Biochemist: The target is polyketide synthase: MPVQLTATEIEQWLVGRVVAYGKIQADDFTVDTPLAELGLDSVYALTLCGDIEDEFQLEVDPTIVWDHPTIRELAEGILQRAEE

The starting antibody Fv, with heavy (HC) and light (LC) chains each numbered sequentially, is: VH: QVQLVQSGAEVKKPGASVKVSCKASGYTFTRYFMHWVRQAPGQGLEWMGYIRLSSGRTKYHQNFKDRVTMTRDTSISTAYMELSRLRSDDTAVYYCARNHPHPNYIPSLYYWGQGTTVTVSS VL: DIVMSQSPSSLSASVGDRVTITCKSSQSLLWSGLPYHNLAWYQQKPGKSPKLLIYWASNRASGVPDRFSGSGSGTDFTLTISSLQPEDFATYYCQQRRGGYTFGQGTKLEIK

Predicted structure:
Amino acid sequence: MPVQLTATEIEQWLVGRVVAYGKIQADDFTVDTPLAELGLDSVYALTLCGDIEDEFQLEVDPTIVWDHPTIRELAEGILQRAEE
Amino acid sequence: QVQLVQSGAEVKKPGASVKVSCKASGYTFTRYFMHWVRQAPGQGLEWMGYIRLSSGRTKYHQNFKDRVTMTRDTSISTAYMELSRLRSDDTAVYYCARNHPHPNYIPSLYYWGQGTTVTVSS
Amino acid sequence: DIVMSQSPSSLSASVGDRVTITCKSSQSLLWSGLPYHNLAWYQQKPGKSPKLLIYWASNRASGVPDRFSGSGSGTDFTLTISSLQPEDFATYYCQQRRGGYTFGQGTKLEIK
Repeated sequence: MPVQLTATEIEQWLVGRVVAYGKIQADDFTVDTPLAELGLDSVYALTLCGDIEDEFQLEVDPTIVWDHPTIRELAEGILQRAEE
Repeated sequence: QVQLVQSGAEVKKPGASVKVSCKASGYTFTRYFMHWVRQAPGQGLEWMGYIRLSSGRTKYHQNFKDRVTMTRDTSISTAYMELSRLRSDDTAVYYCARNHPHPNYIPSLYYWGQGTTVTVSS
Repeated sequence: DIVMSQSPSSLSASVGDRVTITCKSSQSLLWSGLPYHNLAWYQQKPGKSPKLLIYWASNRASGVPDRFSGSGSGTDFTLTISSLQPEDFATYYCQQRRGGYTFGQGTKLEIK
């Protein structure tokens, strides 16, 4: 039975990335907190985009962060991009 | 159906370079990354790196960073791996490989080319 | 780099035997606290390209017989073939993708 990642599982992965960057603790935000409020400057936004590309083996435009300005929305964007 | 067809066998002398091609068909070439993996005779698989086929940006394993160049030509759906300053221990079969096609899927190398034998003889 | 160690390096077995191959990583392969591990298994027959068998440590790829199973967590993983068939004599590789794409050194499974 093939594994099918859900948006919620991608959200958990994204939470892990944001916490790993060291600017905010997991208890201090939700998946609906705007990315701009997570202490991420443009360098960390680009780092997040690179991490997404590496993890999912999909090339994404850096504008994905602006088009999907929360972890929830970004997870949905990744899911949509991963589909044919 | 997805196919990855590689260029033919090469015999090279130490110090030369080799460029292996991998022509893709059956899918949208630039949507996926292309990986290169080699295997010396009687040895295991060694990951060399990948190229992002739309942008051309690359990630190389540290062991090859100074000698490998991965490129592509999107107009003919072909990826290339060039290895320079060849040594006898670069004798190996070189494979191109692509990730699994499923959405939501964390990619594993599902599609493989047939391999290109490169022999470096002293 | 994450180091992958397979054991045994080779083994001999008969058709119908149950075979277990292990793979250890130098770091946990757990994916972001979820019950997924960034570990794959590949089969390679002489003169052929590798074939994906197992992804996410325990999920069979399309078309892989159910006699193949993967298990394990953290740093310790196992590929099991429950009843060997003649076509299963091959070399098996684990691969991590948490940091880079490192393969184990391989386990050659031979006819006894």

Structural biologist: All structures and outcomes here are predictions, with no measured affinities behind them.

Biochemist: What does HC Ser54Gln/His102Arg do?

Structural biologist: It is predicted to stabilize the complex and becomes the reference. In CDR-H3, HC His102 has no steady partner, whereas arginine hydrogen-bonds to the target's Gln57 backbone and lies against Leu58 and Ala82. HC Gln54 keeps serine's contacts with target Glu59. Arginine's reach may help, though neither edit is tested alone.

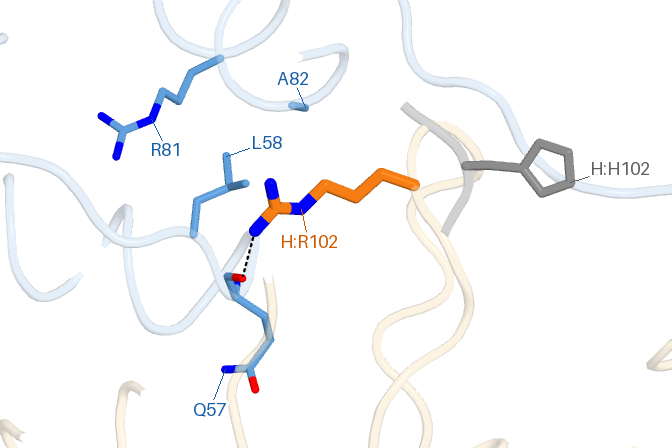
HC His102Arg, old side chain gray and new orange, with target Gln57, Leu58 and Ala82 in blue. Throughout, dashed lines are the polar contacts of just the one model drawn; the discussion ignores those that don't recur across predictions.

Biochemist: And LC Trp31Tyr/Ser32Asn, in CDR-L1?

Structural biologist: This variant is predicted to destabilize the complex. LC Trp31 nestles against target Leu5, Trp13 and Phe56 and hydrogen-bonds to Glu55. Tyrosine keeps only Trp13, adding a bond to target Arg17, while LC residue 32 shifts from target Trp13 to Gly16. The smaller ring probably covers this hydrophobic patch less well.

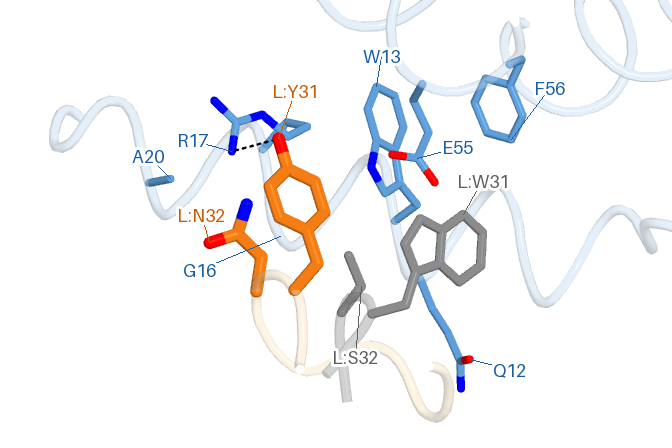
LC Trp31Tyr/Ser32Asn with target Trp13, Gly16, Arg17 and Glu55.

Biochemist: What about HC Tyr50Gly/Tyr105Phe?

Structural biologist: Strong destabilization is predicted. In the reference, HC Tyr50 hydrogen-bonds to target Asp54, and HC Tyr105 rests on target Leu5 and Phe56. Both hydroxyls and one ring disappear, but the variant cannot be placed reliably, so its contacts are unknown.

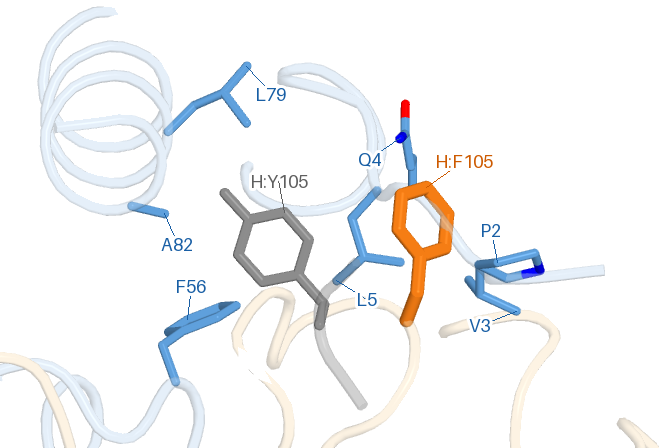
HC Tyr105Phe overlaid on the reference pose, near target Leu5 and Phe56.

Biochemist: How does HC Phe33Trp/Arg52Asn fare?

Structural biologist: It is predicted to destabilize the complex severely. HC Phe33 sits against target Glu53 and Gln57 through Glu59, while HC Arg52 forms a salt bridge with Glu53. Extra bulk and lost charge could both hurt, though no dependable binding geometry emerges to show how.

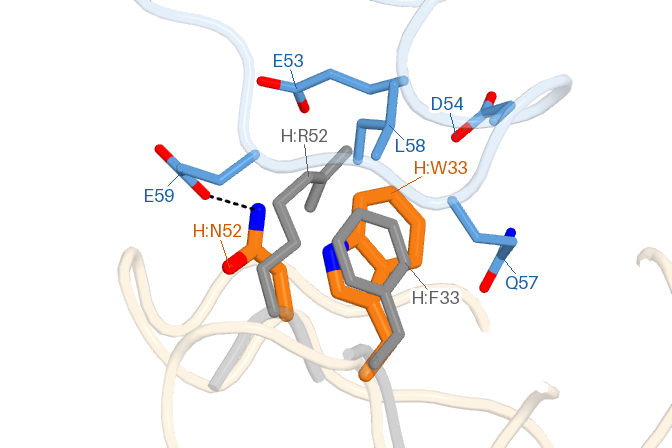
HC Phe33Trp/Arg52Asn with target Glu53, Gln57 and Glu59.

Biochemist: And HC Ser55Lys with LC Arg97His?

Structural biologist: The prediction is a less stable complex. HC Lys55 trades serine's side-chain hydrogen bond to target Glu59 for a salt bridge with Asp61. LC His97 loses arginine's bonds to target Asp54 and Glu55. The two effects cannot be separated here.

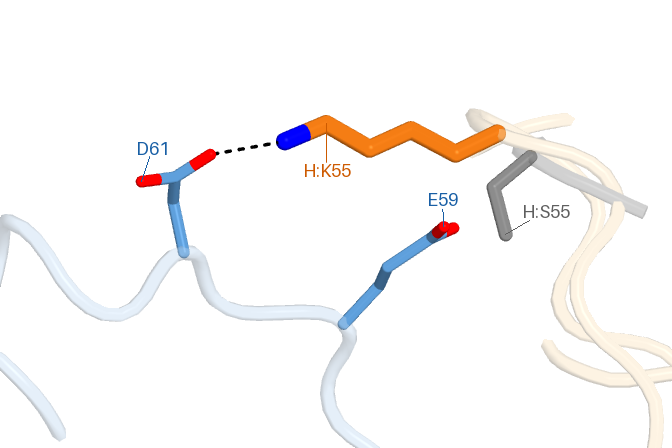
HC Ser55Lys with target Glu59 and Asp61.

Biochemist: What happens with HC Arg31Tyr/His35Asn, in CDR-H1?

Structural biologist: The pair is predicted to destabilize the complex greatly. HC Tyr31 still touches target Glu84, exchanging a bond to that residue's backbone for one to Glu59's. HC Asn35 preserves histidine's hydrogen bond to target Gln57. These modest changes don't explain so large a loss.

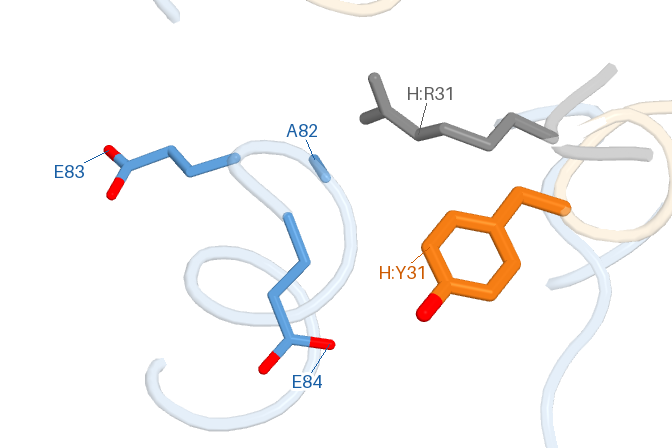
HC Arg31Tyr with target Ala82, Glu83 and Glu84.

Biochemist: How about HC Phe33Glu with LC Ser32Ile?

Structural biologist: A much less stable complex is predicted, with no trustworthy arrangement of the partners. Glutamate replaces a packed ring with negative charge near target Glu53 and Glu59, suggesting repulsion. Isoleucine might also crowd target Trp13, which LC Ser32 touches.

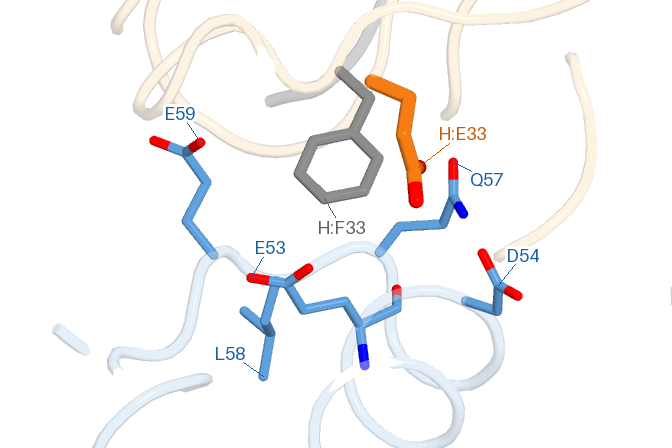
HC Phe33Glu overlaid on the reference pose, near target Glu53, Gln57 and Glu59.

Biochemist: And LC Tyr36Trp/Tyr101His?

Structural biologist: These edits are predicted to destabilize the complex. LC Trp36 still contacts target Val3, Leu5 and Glu9 but lacks tyrosine's hydrogen bond to Glu9. LC His101 loses the bond to target Gln57 and only grazes Asp54. Keeping a ring apparently doesn't replace those polar contacts.

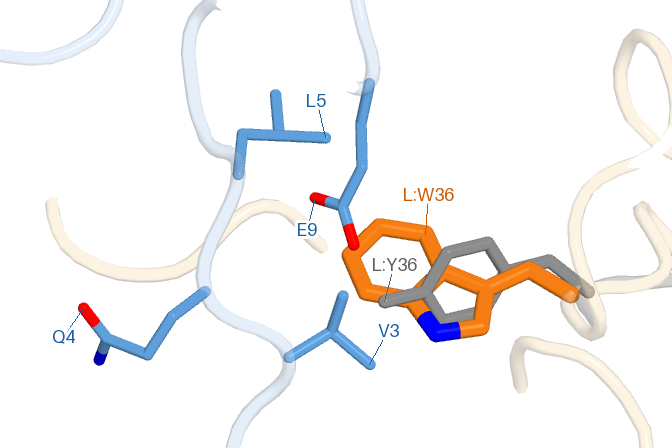
LC Tyr36Trp with target Val3, Leu5 and Glu9.

Biochemist: What comes of HC Pro103Ala with LC Arg97Asn?

Structural biologist: Predicted stability is essentially unchanged, so the reference stays. HC residue 103 only brushes the target either way. LC Asn97 gives up the bonds to target Asp54 and Glu55, while HC Arg52 gains a salt bridge to Asp54. LC Arg97 thus seems replaceable, perhaps because other contacts compensate.

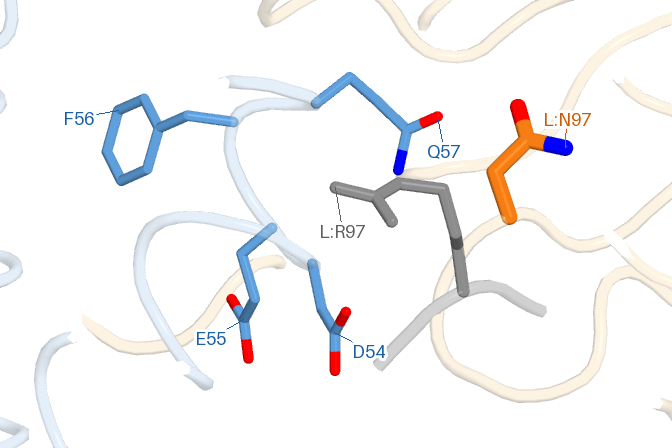
LC Arg97Asn with target Asp54 and Glu55.

Biochemist: And HC Ser55Arg with LC Tyr55Ile?

Structural biologist: Together they are predicted to destabilize the complex. HC Arg55 replaces serine's hydrogen bonds to target Glu59 with salt bridges to Glu53 and Glu59, but HC Lys59 loses its bridge to target Asp54. In the framework, LC Ile55 drops tyrosine's bond to the target's Met1 backbone. The losses may outweigh the new charge pairs.

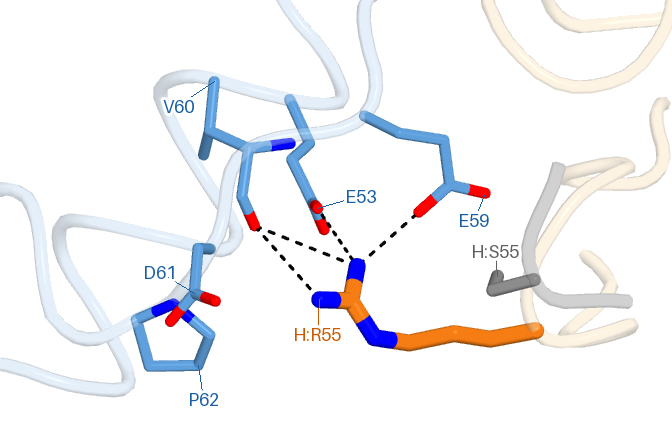
HC Ser55Arg with target Glu53, Glu59 and Val60.

Biochemist: What about HC Asn99Leu/Asn104Arg, in CDR-H3?

Structural biologist: This variant is predicted to stabilize the complex and is carried forward as the reference. HC Leu99 settles against target Gln57, which asparagine hardly reaches. HC Arg104 stays against target Pro2 but loses a hydrogen bond to Gln4. Closer packing and added positive charge on an acidic target could both contribute.

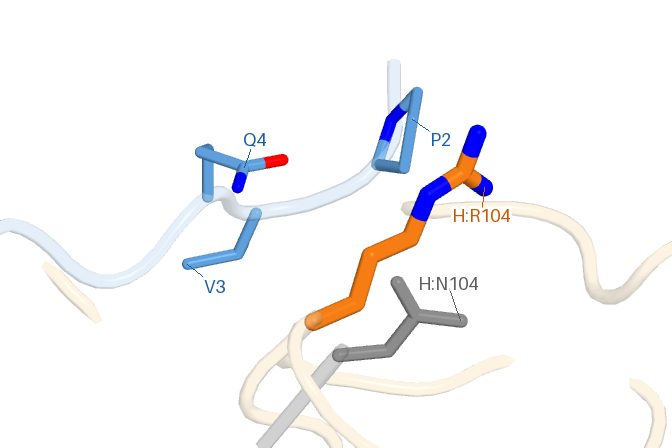
HC Asn104Arg with target Pro2, Val3 and Gln4.

Biochemist: How does LC Leu34Gly/Asn38Lys compare?

Structural biologist: Stabilization is predicted, making this the new reference. LC Gly34 surrenders most of leucine's contact with target Glu9 and Gln12. LC Lys38 forms a salt bridge to target Glu55, where asparagine has no steady partner. That bridge plausibly helps, although glycine's flexibility might too.

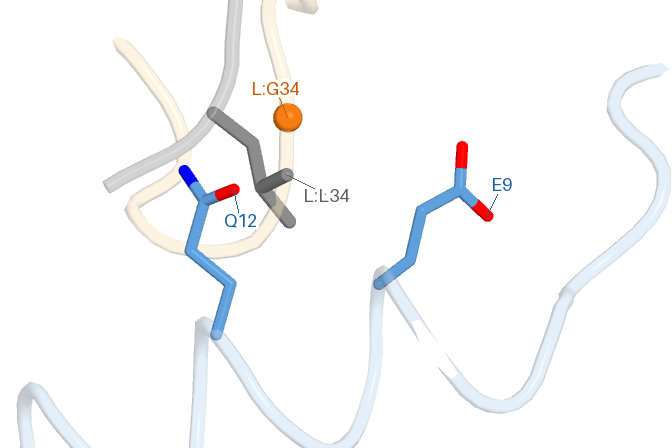
LC Leu34Gly with target Glu9 and Gln12.

Biochemist: And LC Gly33Thr/Tyr55Trp?

Structural biologist: It is predicted to destabilize the complex. LC Gly33 skims the target helix at Glu9, Gln12 and Trp13, while threonine makes no lasting contact. The ring at LC position 55 moves from target Pro2 to Val3. HC Arg102 also leaves target Leu58 and Ala82, suggesting a wider shift.

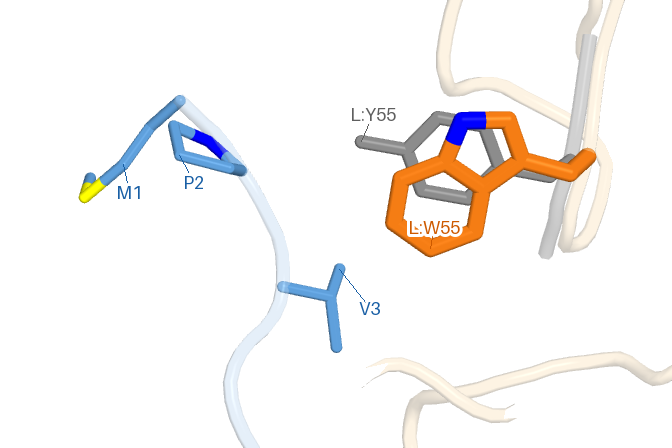
LC Tyr55Trp with target Met1, Pro2 and Val3.

Biochemist: What does HC Arg102His with LC Trp31Tyr give?

Structural biologist: Marked destabilization is predicted, and the variant's placement is too uncertain to read contacts from. It removes both the arginine lying on target Leu58 and Ala82 and the indole spanning Glu9, Trp13, Glu55 and Phe56. That fits earlier hints that both matter, without apportioning the loss.

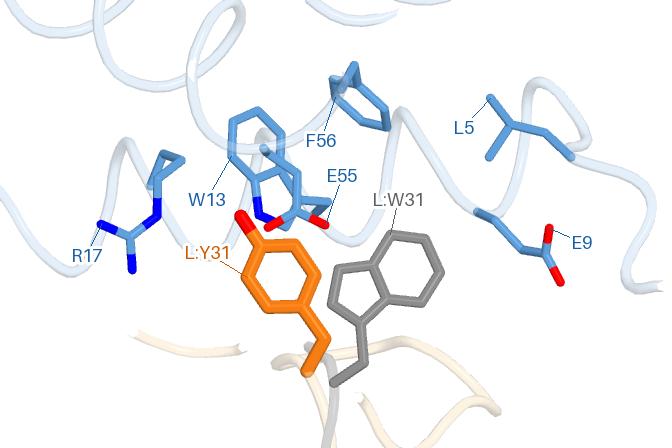
LC Trp31Tyr overlaid on the reference pose, near target Trp13, Glu55 and Phe56.

Biochemist: And LC Gly33Ser/Tyr55Arg?

Structural biologist: These are predicted to destabilize the complex sharply. LC Ser33 meets the target helix more closely and bonds to its Trp13 backbone. However, LC Arg55 loses tyrosine's contact with target Pro2, and HC Arg102 again disengages from target Leu58 and Ala82. Positive charge without a partner seems a poor substitute for that ring.

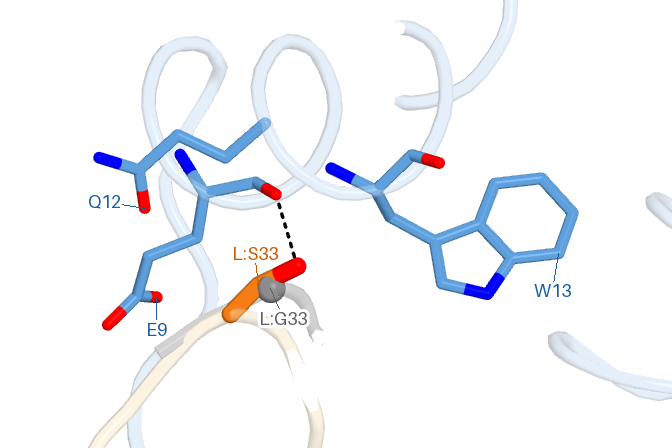
LC Gly33Ser with target Glu9, Gln12 and Trp13.

Biochemist: What about HC Leu99Pro with LC Gly34Asn?

Structural biologist: The complex is predicted to lose stability. HC Pro99 still touches target Gln57, and LC Asn34 adds a bond to the target's Glu9 backbone. But HC Tyr105 loses its backbone pairing with target Val3, possibly because proline reshapes CDR-H3.

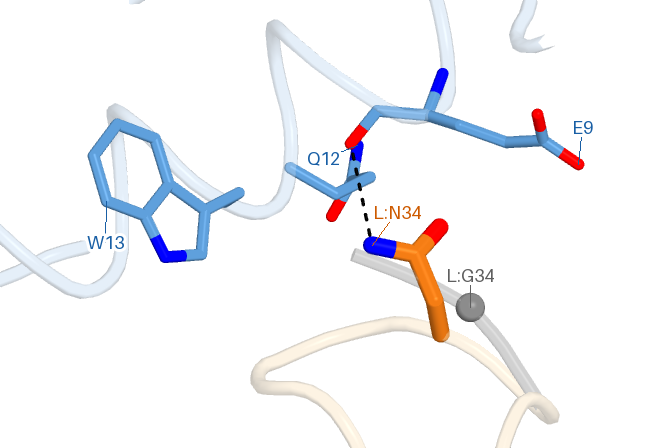
LC Gly34Asn with target Glu9, Gln12 and Trp13.

Biochemist: And HC Tyr50Leu/Arg57His, in CDR-H2?

Structural biologist: A large destabilization is predicted. HC Leu50 cannot make tyrosine's hydrogen bond to target Asp54, and HC His57 loses arginine's salt bridge to target Glu53. This acidic stretch probably needs donors and positive charge facing it.

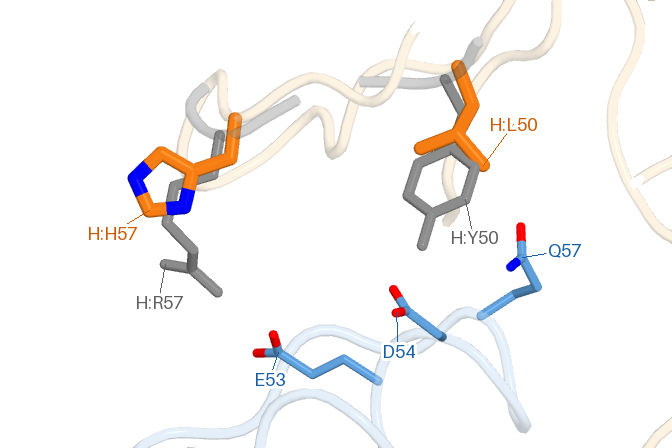
HC Tyr50Leu/Arg57His with target Glu53, Asp54 and Gln57.

Biochemist: How does HC Tyr105Ile with LC Trp31Arg fare?

Structural biologist: It is predicted to destabilize the complex strongly. HC Tyr105 bonds to target Val3 and Glu55 and lies against Leu5 and Phe56; isoleucine holds none of these. LC Arg31 keeps target Trp13 and forms a salt bridge to Glu55, but loses Glu9 and Phe56. One charge pair apparently cannot replace two aromatic side chains.

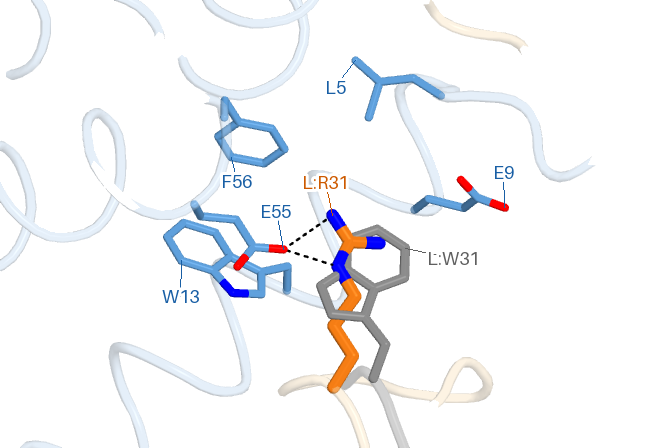
LC Trp31Arg with target Trp13, Glu55 and Phe56.

Biochemist: Which design comes out best?

Structural biologist: The one combining HC Ser54Gln/Asn99Leu/His102Arg/Asn104Arg with LC Leu34Gly/Asn38Lys. Its complex is predicted to be far more stable than the starting one, with moderate confidence in the interface. Its sequence is: VH: QVQLVQSGAEVKKPGASVKVSCKASGYTFTRYFMHWVRQAPGQGLEWMGYIRLQSGRTKYHQNFKDRVTMTRDTSISTAYMELSRLRSDDTAVYYCARLHPRPRYIPSLYYWGQGTTVTVSS VL: DIVMSQSPSSLSASVGDRVTITCKSSQSLLWSGGPYHKLAWYQQKPGKSPKLLIYWASNRASGVPDRFSGSGSGTDFTLTISSLQPEDFATYYCQQRRGGYTFGQGTKLEIK

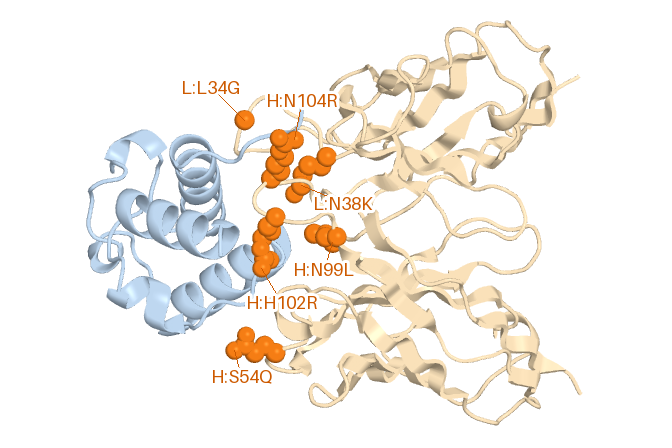
The whole final complex, target pale blue and binder pale orange, with side chains that differ from the start as orange spheres.

Biochemist: So what does this target want from a binder?

Structural biologist: The predictions favor donors and positive charges around the target's acidic Glu53, Asp54 and Glu55, supplied by HC Tyr50, Arg52, Arg57 and Lys59 and by LC Lys38. They favor aromatics too: HC Phe33 against target Gln57 through Glu59, LC Trp31 and HC Tyr105 around target Phe56, LC Tyr55 on target Pro2, and LC Tyr36 bonding to target Glu9. In CDR-H3, HC Leu99 and Arg102 provide the reach to meet target Gln57, Leu58 and Ala82.

They disfavor replacing those aromatics, even with other rings, placing an acid at HC position 33, or enlarging HC Ser55 or LC Gly33, even when new bonds appear. Since the edits all come in pairs, each single-position preference remains an inference.